The target was the ECF RNA polymerase sigma factor SigW from Pirellulaceae.

Target sequence: MLPSKSERLVELLSQHHDSLYRYIFSLVGNAHDARDVLQETSFALYEKWDQFDSSRPFLPWAYKFAYIHVLKWRAARAKHCPTLDADVIELLAVERQQEESQLAARLDVLENCLSQLPDKDRELVQDRYFRGITPDELVDHRRTSRRTLFRELQRVRHLLMACIERKLQQDPEPA

Starting minibinder sequence: MSEIEQLREEYLSVVNRFNNQPPSSDVIVKTFSELKSIVDKLEALGDDEGEKLAEAVFQYIMYVAITADR

Predicted starting complex, target first:
Amino acid sequence: MLPSKSERLVELLSQHHDSLYRYIFSLVGNAHDARDVLQETSFALYEKWDQFDSSRPFLPWAYKFAYIHVLKWRAARAKHCPTLDADVIELLAVERQQEESQLAARLDVLENCLSQLPDKDRELVQDRYFRGITPDELVDHRRTSRRTLFRELQRVRHLLMACIERKLQQDPEPA
Amino acid sequence: MSEIEQLREEYLSVVNRFNNQPPSSDVIVKTFSELKSIVDKLEALGDDEGEKLAEAVFQYIMYVAITADR
């Protein structure tokens, strides 16, 4: 008898749990948040399981969901402010739920811009903004000053913002 | 009110307007432009508090970018 839909996904998640966890941990930088993001990712994979093309590898498909949830986790941290309206937070939660599979297809803009950065600049963005490594830790590891670090962060932010701006001002086009 | 507090309020106003209207290409481009201007002003302050808020605004810019195709 063939495994049910849920049994197939559970088997794949079990088989690839450590790979997904390591991927998420490499982006969020601590075990607690990585487990939370993995839980959200697993739920999203379950909801969208019907969309999985079994002729393709599972991990590349699952990594797209994981990356989306890392970005949502980072955005939620940036939006925490005492003055944000509860209605705004609710609207974002509803919108996010409706768009997860389409967001996976649209991550290409941000990922494309990140991939265009030189390796050291991309590493700096990932360390600071996805892993949450503090400025003091970065100063120490890179043997630099805070002033120099802030100058480099500013430079890389502007590189990434310029790329994103160009993509936002273009209609989506076939390759 | 200090310059950083004014910029913080400007940032929250932009976020509120973006979240209270249907995203369109024009809304997203305008929102990005406003947030980018806020980042520039925060960086020009040259202190740790300005940099910390500039980083938060930049993270929100990345979020806006993933909504761009709606």

The structures and binding effects here are model predictions, so experiments might show something different.

## Design 1: Positions 55 and 62

Changing the binder's Glu55 to Phe and Met62 to Phe brought a large predicted loss in complex formation. Both sat on helix 3, where Glu55 had formed a salt bridge with the target's Arg128, and Met62 had rested against its Leu110 and Phe130. The variant could not be placed reliably on the target. Losing the charge pair may have hurt, as may replacing a flexible chain with a rigid ring. The starting sequence remained the working design.

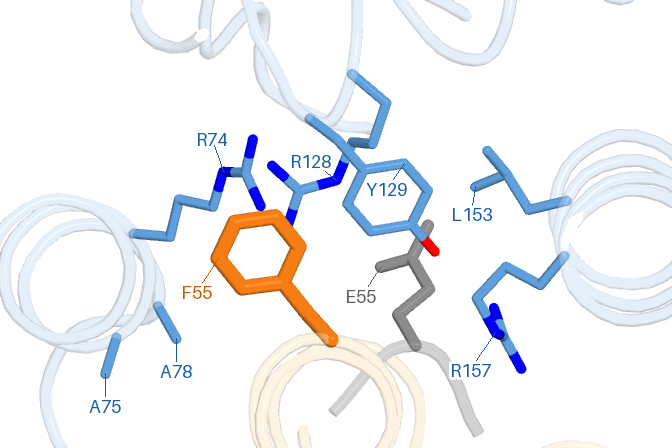
Glu55 to Phe near the target's Arg128, Tyr129 and Arg157, with the old side chain gray, the new one orange and target residues blue. Throughout, dashed lines are the polar contacts of just the one model drawn; a bond that most other predictions lack is treated as absent in the text.

## Design 2: Positions 59 and 65

With Gln59 to Met and Ala65 to Ile, predicted binding worsened sharply. On helix 3, Gln59 had touched the target's Arg74 and Tyr129, while Ala65 had sat against its Ile164. No trustworthy complex emerged. A branched isoleucine might have crowded a space suited to alanine, although losing the polar amide at 59 could also have mattered.

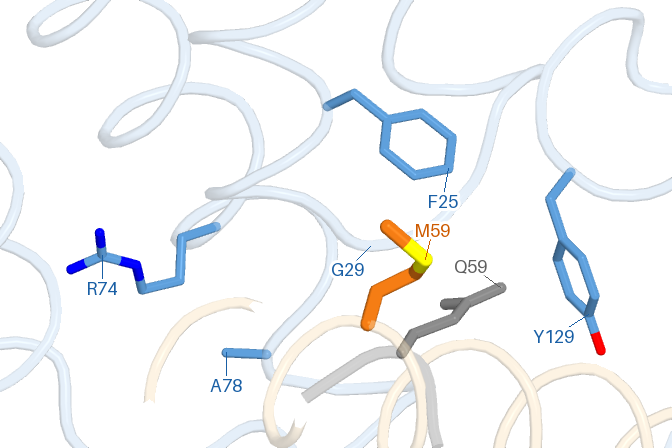
Gln59 to Met beside the target's Phe25, Arg74 and Tyr129.

## Design 3: Position 32

Carrying Phe32 to Tyr, the binder was expected to bind about as well as the working design. Either ring, projecting from helix 2, lay against the target's Met161, Ile164, Glu165 and Leu168. Tyrosine added a hydrogen bond to the backbone of Met161, but the binder shifted and its Asp48 lost a salt bridge to the target's Arg146. The gains and losses may have cancelled, and Phe32 stayed.

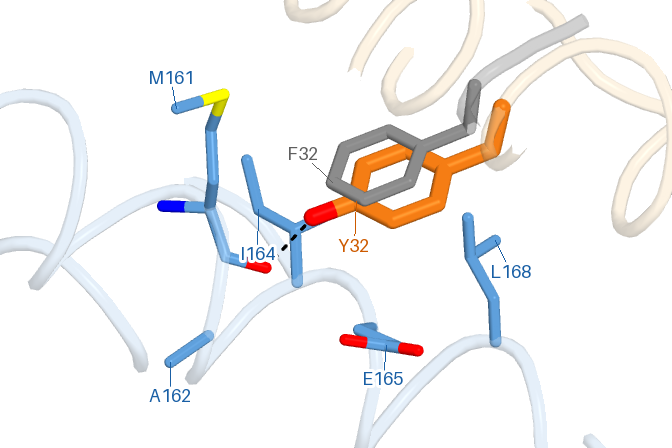
Phe32 to Tyr among the target's Met161, Ile164, Glu165 and Leu168.

## Design 4: Position 43

For Glu43 to Leu, computed binding was far lower. This helix 2 glutamate had made a salt bridge with the target's Arg157, hydrogen-bonded to its His158 and leaned on its Gln154. Leucine offers neither charge nor hydrogen bonding, and the variant had no dependable bound arrangement. Because the substitution came alone, it suggested that this polar patch needed a polar partner.

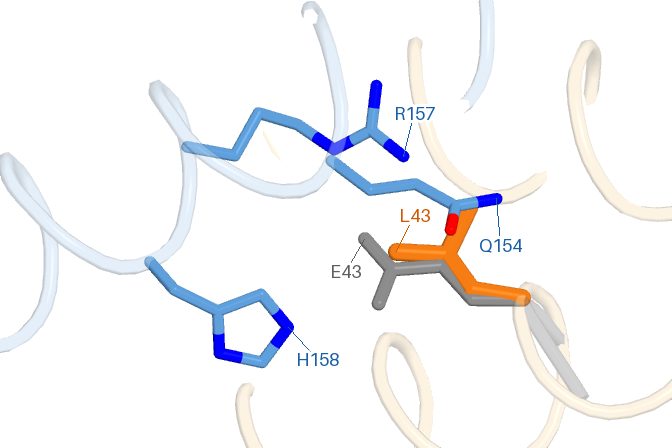
Glu43 to Leu, overlaid on the earlier pose, with the target's Gln154, Arg157 and His158.

## Design 5: Positions 43 and 51

Next came Glu43 to Thr with Glu51 to Ala, and the result was predicted to be a much looser binder than the working design. From helix 3, Glu51 had touched the target's Phe150, hydrogen-bonded to its Gln154 and joined Glu43 in pairing with its Arg157. Stripping both carboxylates from that arginine plausibly explained why no convincing complex formed, though their shares could not be separated.

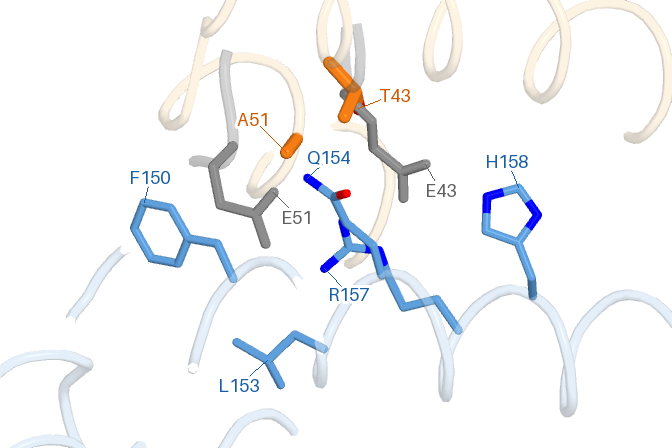
Glu43 to Thr and Glu51 to Ala, overlaid on the earlier pose, near the target's Phe150, Gln154 and Arg157.

## Design 6: Position 69

Asp69 to Asn made a better predicted binder. In the binder's tail, aspartate had made a backbone hydrogen bond with the target's Arg106, whereas asparagine only brushed that loop, including Asp108. The binder repositioned, so that its Arg8 paired with the target's Asp85, and its Tyr11 and Met62 met the target's Val88 and Tyr129, respectively. Removing a negative charge near Asp108 may have allowed this adjustment. This became the working design.

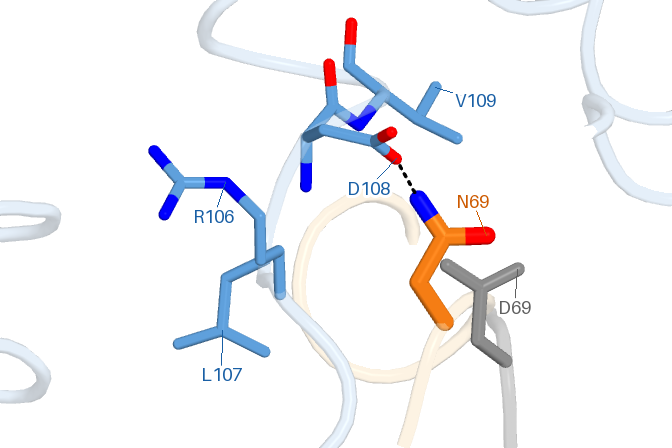
Asp69 to Asn, with the old binder overlaid on the new pose, beside target residues Arg106 through Val109.

## Design 7: Positions 11 and 61

The consequence of Tyr11 to Thr and Ile61 to His was a large loss in modelled binding. On helix 1, the shorter threonine gave up tyrosine's contact with the target's Val88. On helix 3, histidine kept isoleucine's contact with the target's Met161 and also reached its Ile164, but a polar ring may have suited those greasy neighbors poorly. Either substitution could have been responsible, and neither was kept.

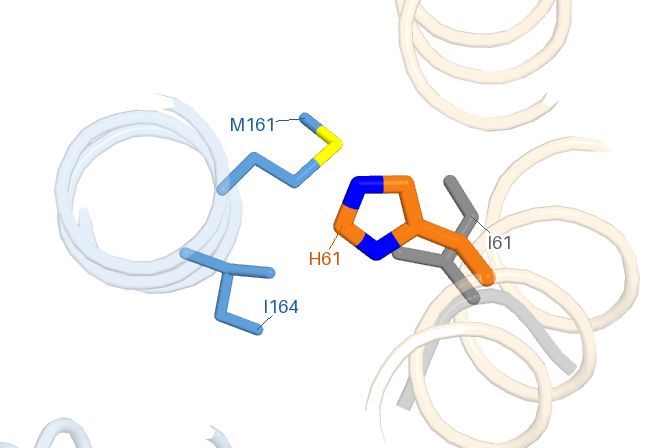
Ile61 to His beside the target's Met161 and Ile164.

## Design 8: Positions 62 and 69

Binding with Met62 to Asn and Asn69 to Phe was predicted to worsen greatly. Methionine had spanned the target's Leu110, Tyr129 and Phe130, while asparagine reached only Leu110. In a shifted pose, Phe69 lay against the target's Val109, Lys167 and Leu168, yet those contacts did not rescue the design. Poorer hydrophobic coverage at 62 was a reasonable explanation, though not an isolated one.

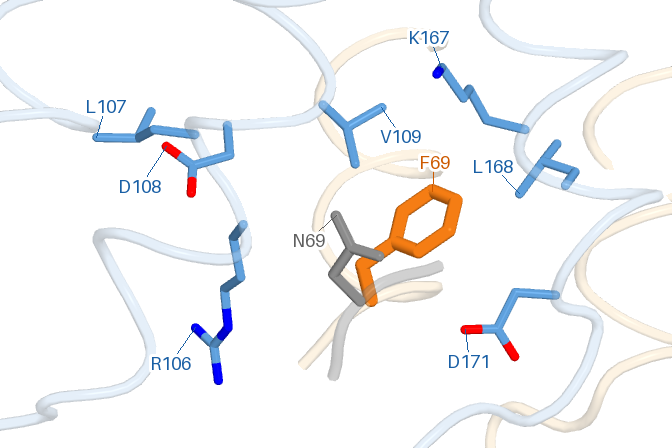
Asn69 to Phe with the target's Arg106, Val109, Lys167 and Leu168.

## Design 9: Positions 43 and 60

Carrying Glu43 to Tyr and Tyr60 to Gly, the binder was expected to be far weaker than the working design. Its position on the target was left uncertain. Tyrosine could not replace the salt bridge to the target's Arg157, and glycine removed the ring that had rested on its Leu92. Glycine also tends to destabilize helices, so both substitutions may have contributed.

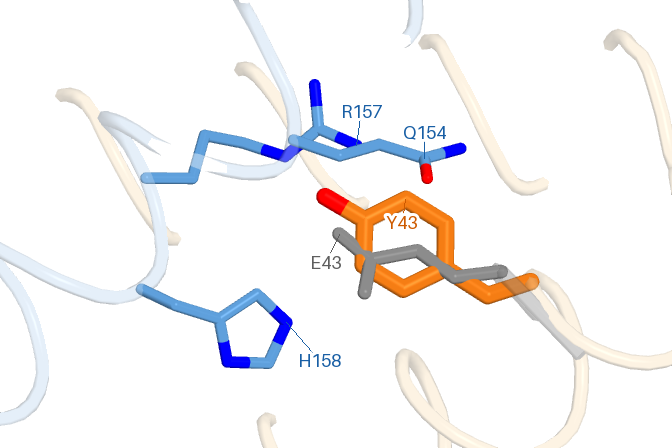
Glu43 to Tyr, overlaid on the earlier pose, near the target's Gln154, Arg157 and His158.

## Design 10: Position 43

For Glu43 to Gln, predicted binding was lower. Glutamine has nearly the shape of glutamate without the charge. It still touched the target's Gln154, but the salt bridge to Arg157 became a hydrogen bond, and the bond to His158 disappeared. The binder's Arg8, Tyr11 and Gln59 also lost contacts. This comparison suggested that polarity alone was insufficient and that the charge itself mattered. Glu43 stayed.

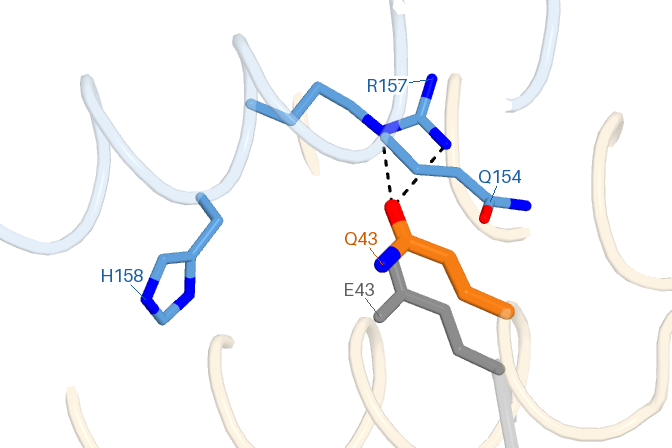
Glu43 to Gln facing the target's Gln154, Arg157 and His158.

## Design 11: Position 60

Here the substitution was Tyr60 to Arg, and the modelled binder was looser than the working design. Tyrosine had lain against the target's Leu92, whereas arginine found no lasting partner. The pose moved, costing the binder's Arg8 and Tyr11 their contacts and its Glu55 a hydrogen bond to the target's Tyr129. An aromatic face apparently suited this spot better than a flexible, charged chain.

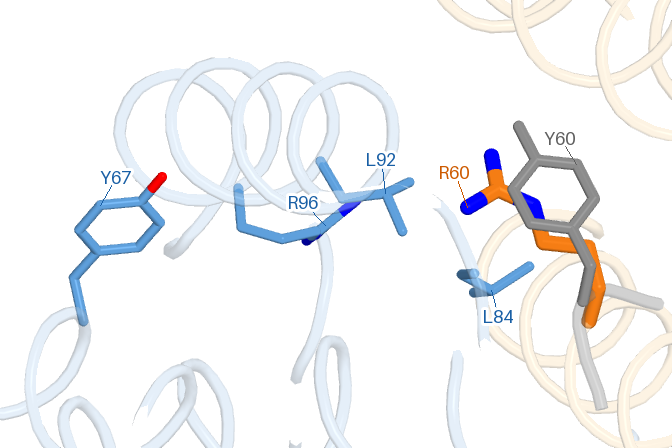
Tyr60 to Arg near the target's Tyr67, Leu84, Leu92 and Arg96.

## Design 12: Position 15

Val15 to Ile made essentially no difference to predicted binding. On helix 1, valine had grazed the target's Val88 and Leu91, and the slightly larger isoleucine settled against Val88. That extra hydrophobic contact was perhaps too peripheral to matter, and the working design kept Val15.

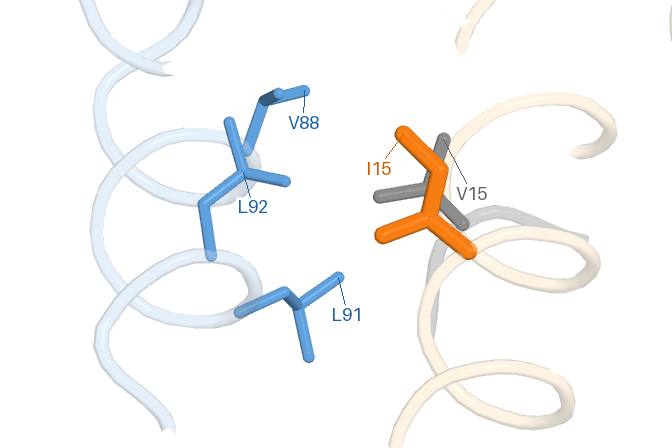
Val15 to Ile beside the target's Val88, Leu91 and Leu92.

## Design 13: Positions 55 and 65

Glu55 to Gln together with Ala65 to Tyr brought a large computed loss in complex formation. No reliable bound structure was obtained. Glutamine removed the charge that had paired with the target's Arg128, and tyrosine put a large ring where alanine had met its Ile164. This echoed designs 1 and 2, but neither position was changed alone, so lost charge and crowding both remained possible causes.

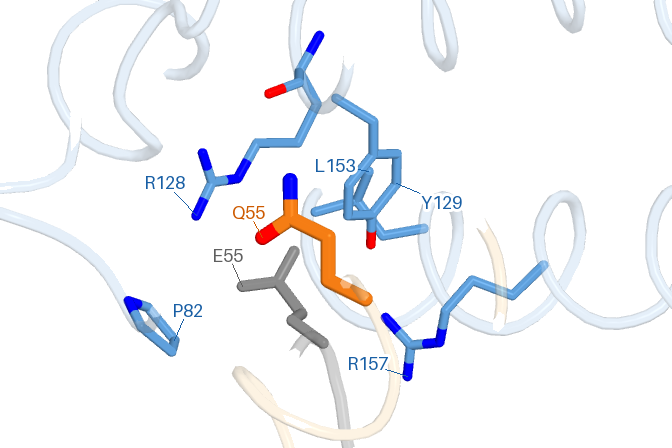
Glu55 to Gln, overlaid on the earlier pose, with the target's Arg128, Tyr129 and Arg157.

## Design 14: Positions 51 and 69

With Glu51 to Asp and Asn69 to Ser, modelled binding worsened. Aspartate kept the charge but, being one carbon shorter, lost the target's Arg157 and Phe150 and only skimmed its Gln154. Serine, like asparagine before it, made only glancing contact near the target's Arg106. Lost reach at 51 seemed the likelier cause, although the pairing left that unproven.

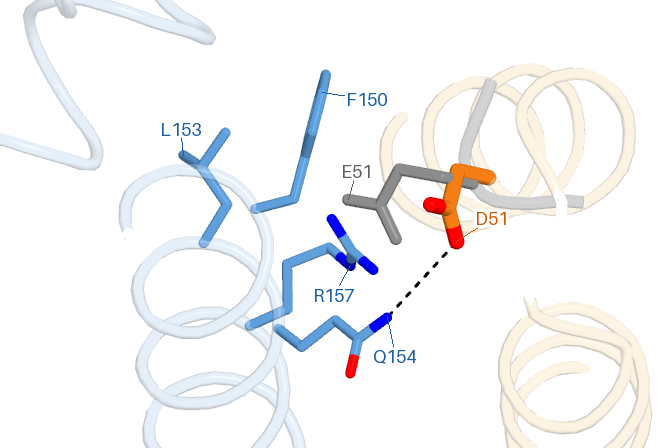
Glu51 to Asp near the target's Phe150, Gln154 and Arg157.

## Design 15: Position 28

Carrying Ile28 to Tyr, the binder was predicted to be about level with the working design. This helix 2 position traded hydrophobic contact with the target's Leu168 for a hydrogen bond to its Arg96. The exchange appeared roughly even, and Ile28 was retained.

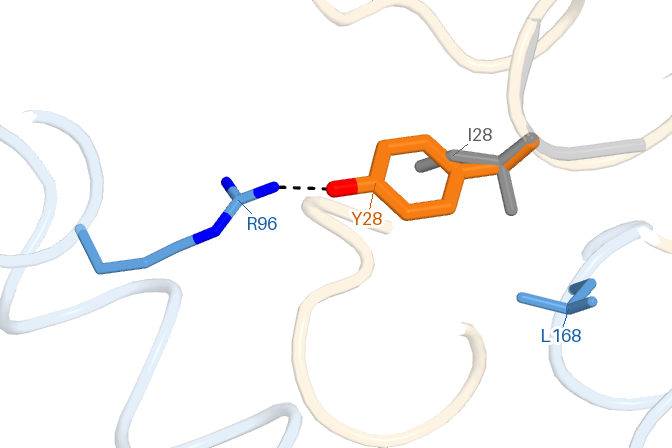
Ile28 to Tyr, with the old binder overlaid on the new pose, and the target's Arg96 and Leu168.

## Design 16: Positions 19 and 66

For Asn19 to Glu with Ile66 to Ala, predicted binding was higher. Position 19, on helix 1, made only faint contacts around the target's Leu92 and Arg96 before and after. On helix 3, alanine kept the target's Leu110 but released its Leu107. The binder shifted, and its Ala65 and Ala68 formed backbone-to-backbone hydrogen bonds with the target's Val109. Met62 also reached the target's Leu160, while the binder's Arg8 and Tyr11 left their earlier partners.

A smaller side chain at 66 may have let the backbones approach, though a contribution from Glu19 could not be excluded. Both substitutions were kept.

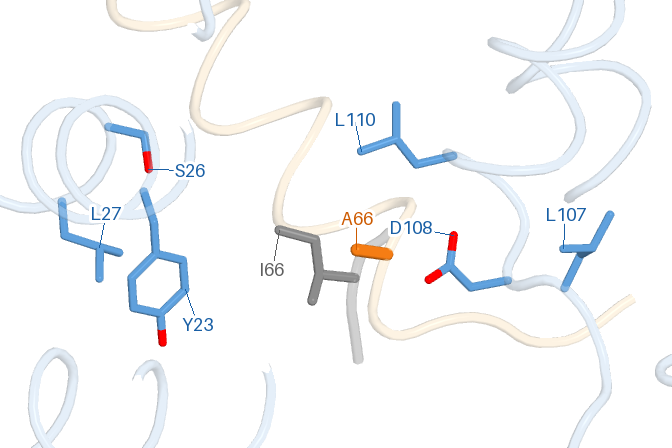
Ile66 to Ala among the target's Tyr23, Leu27, Leu107 and Leu110.

## What the predictions favored

Design 16 was the best overall. It carried Asn19 to Glu, Ile66 to Ala and Asp69 to Asn, and was predicted to bind far better than the start.

Final sequence: MSEIEQLREEYLSVVNRFENQPPSSDVIVKTFSELKSIVDKLEALGDDEGEKLAEAVFQYIMYVAATANR

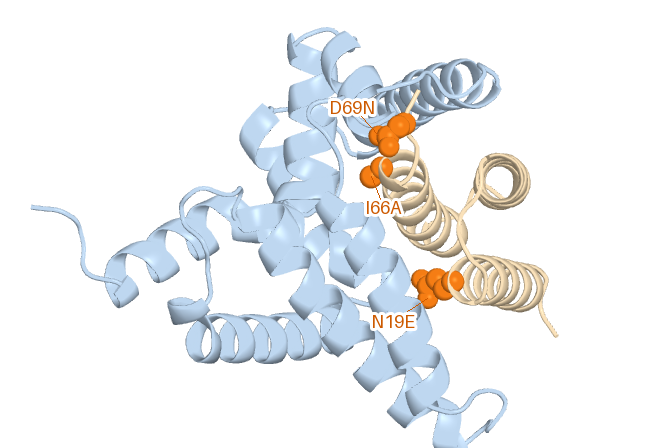
The whole final complex, with the target pale blue, the binder pale orange and side chains that differ from the start as orange spheres.

The binder's helices 2 and 3 carried most of the modelled interface. The predictions favored glutamates at 43 and 51 around the target's Arg157, and at 55 opposite its Arg128. The evidence was clearest at 43, where even glutamine fell short.

Beside those charges, they favored hydrophobic side chains. The binder's Phe32, Phe58 and Ile61 gathered around the target's Met161, and Met62 covered the target's Leu110, Tyr129, Phe130 and Leu160. Tyrosine was preferred at binder position 60, which ended up against the target's Ser26 and Leu27. Near the tail, the favored combination was small alanines at 65 and 66 and a neutral Asn69, with the binder's backbone bonded to the target's Val109.

The changes to avoid were neutralizing or shortening those glutamates, putting polar residues at 61 or 62, removing the ring at 60 and enlarging 65, although only the warnings at 43 and 60 rested on single substitutions. New contacts at 15, 28 and 32 brought no clear predicted benefit.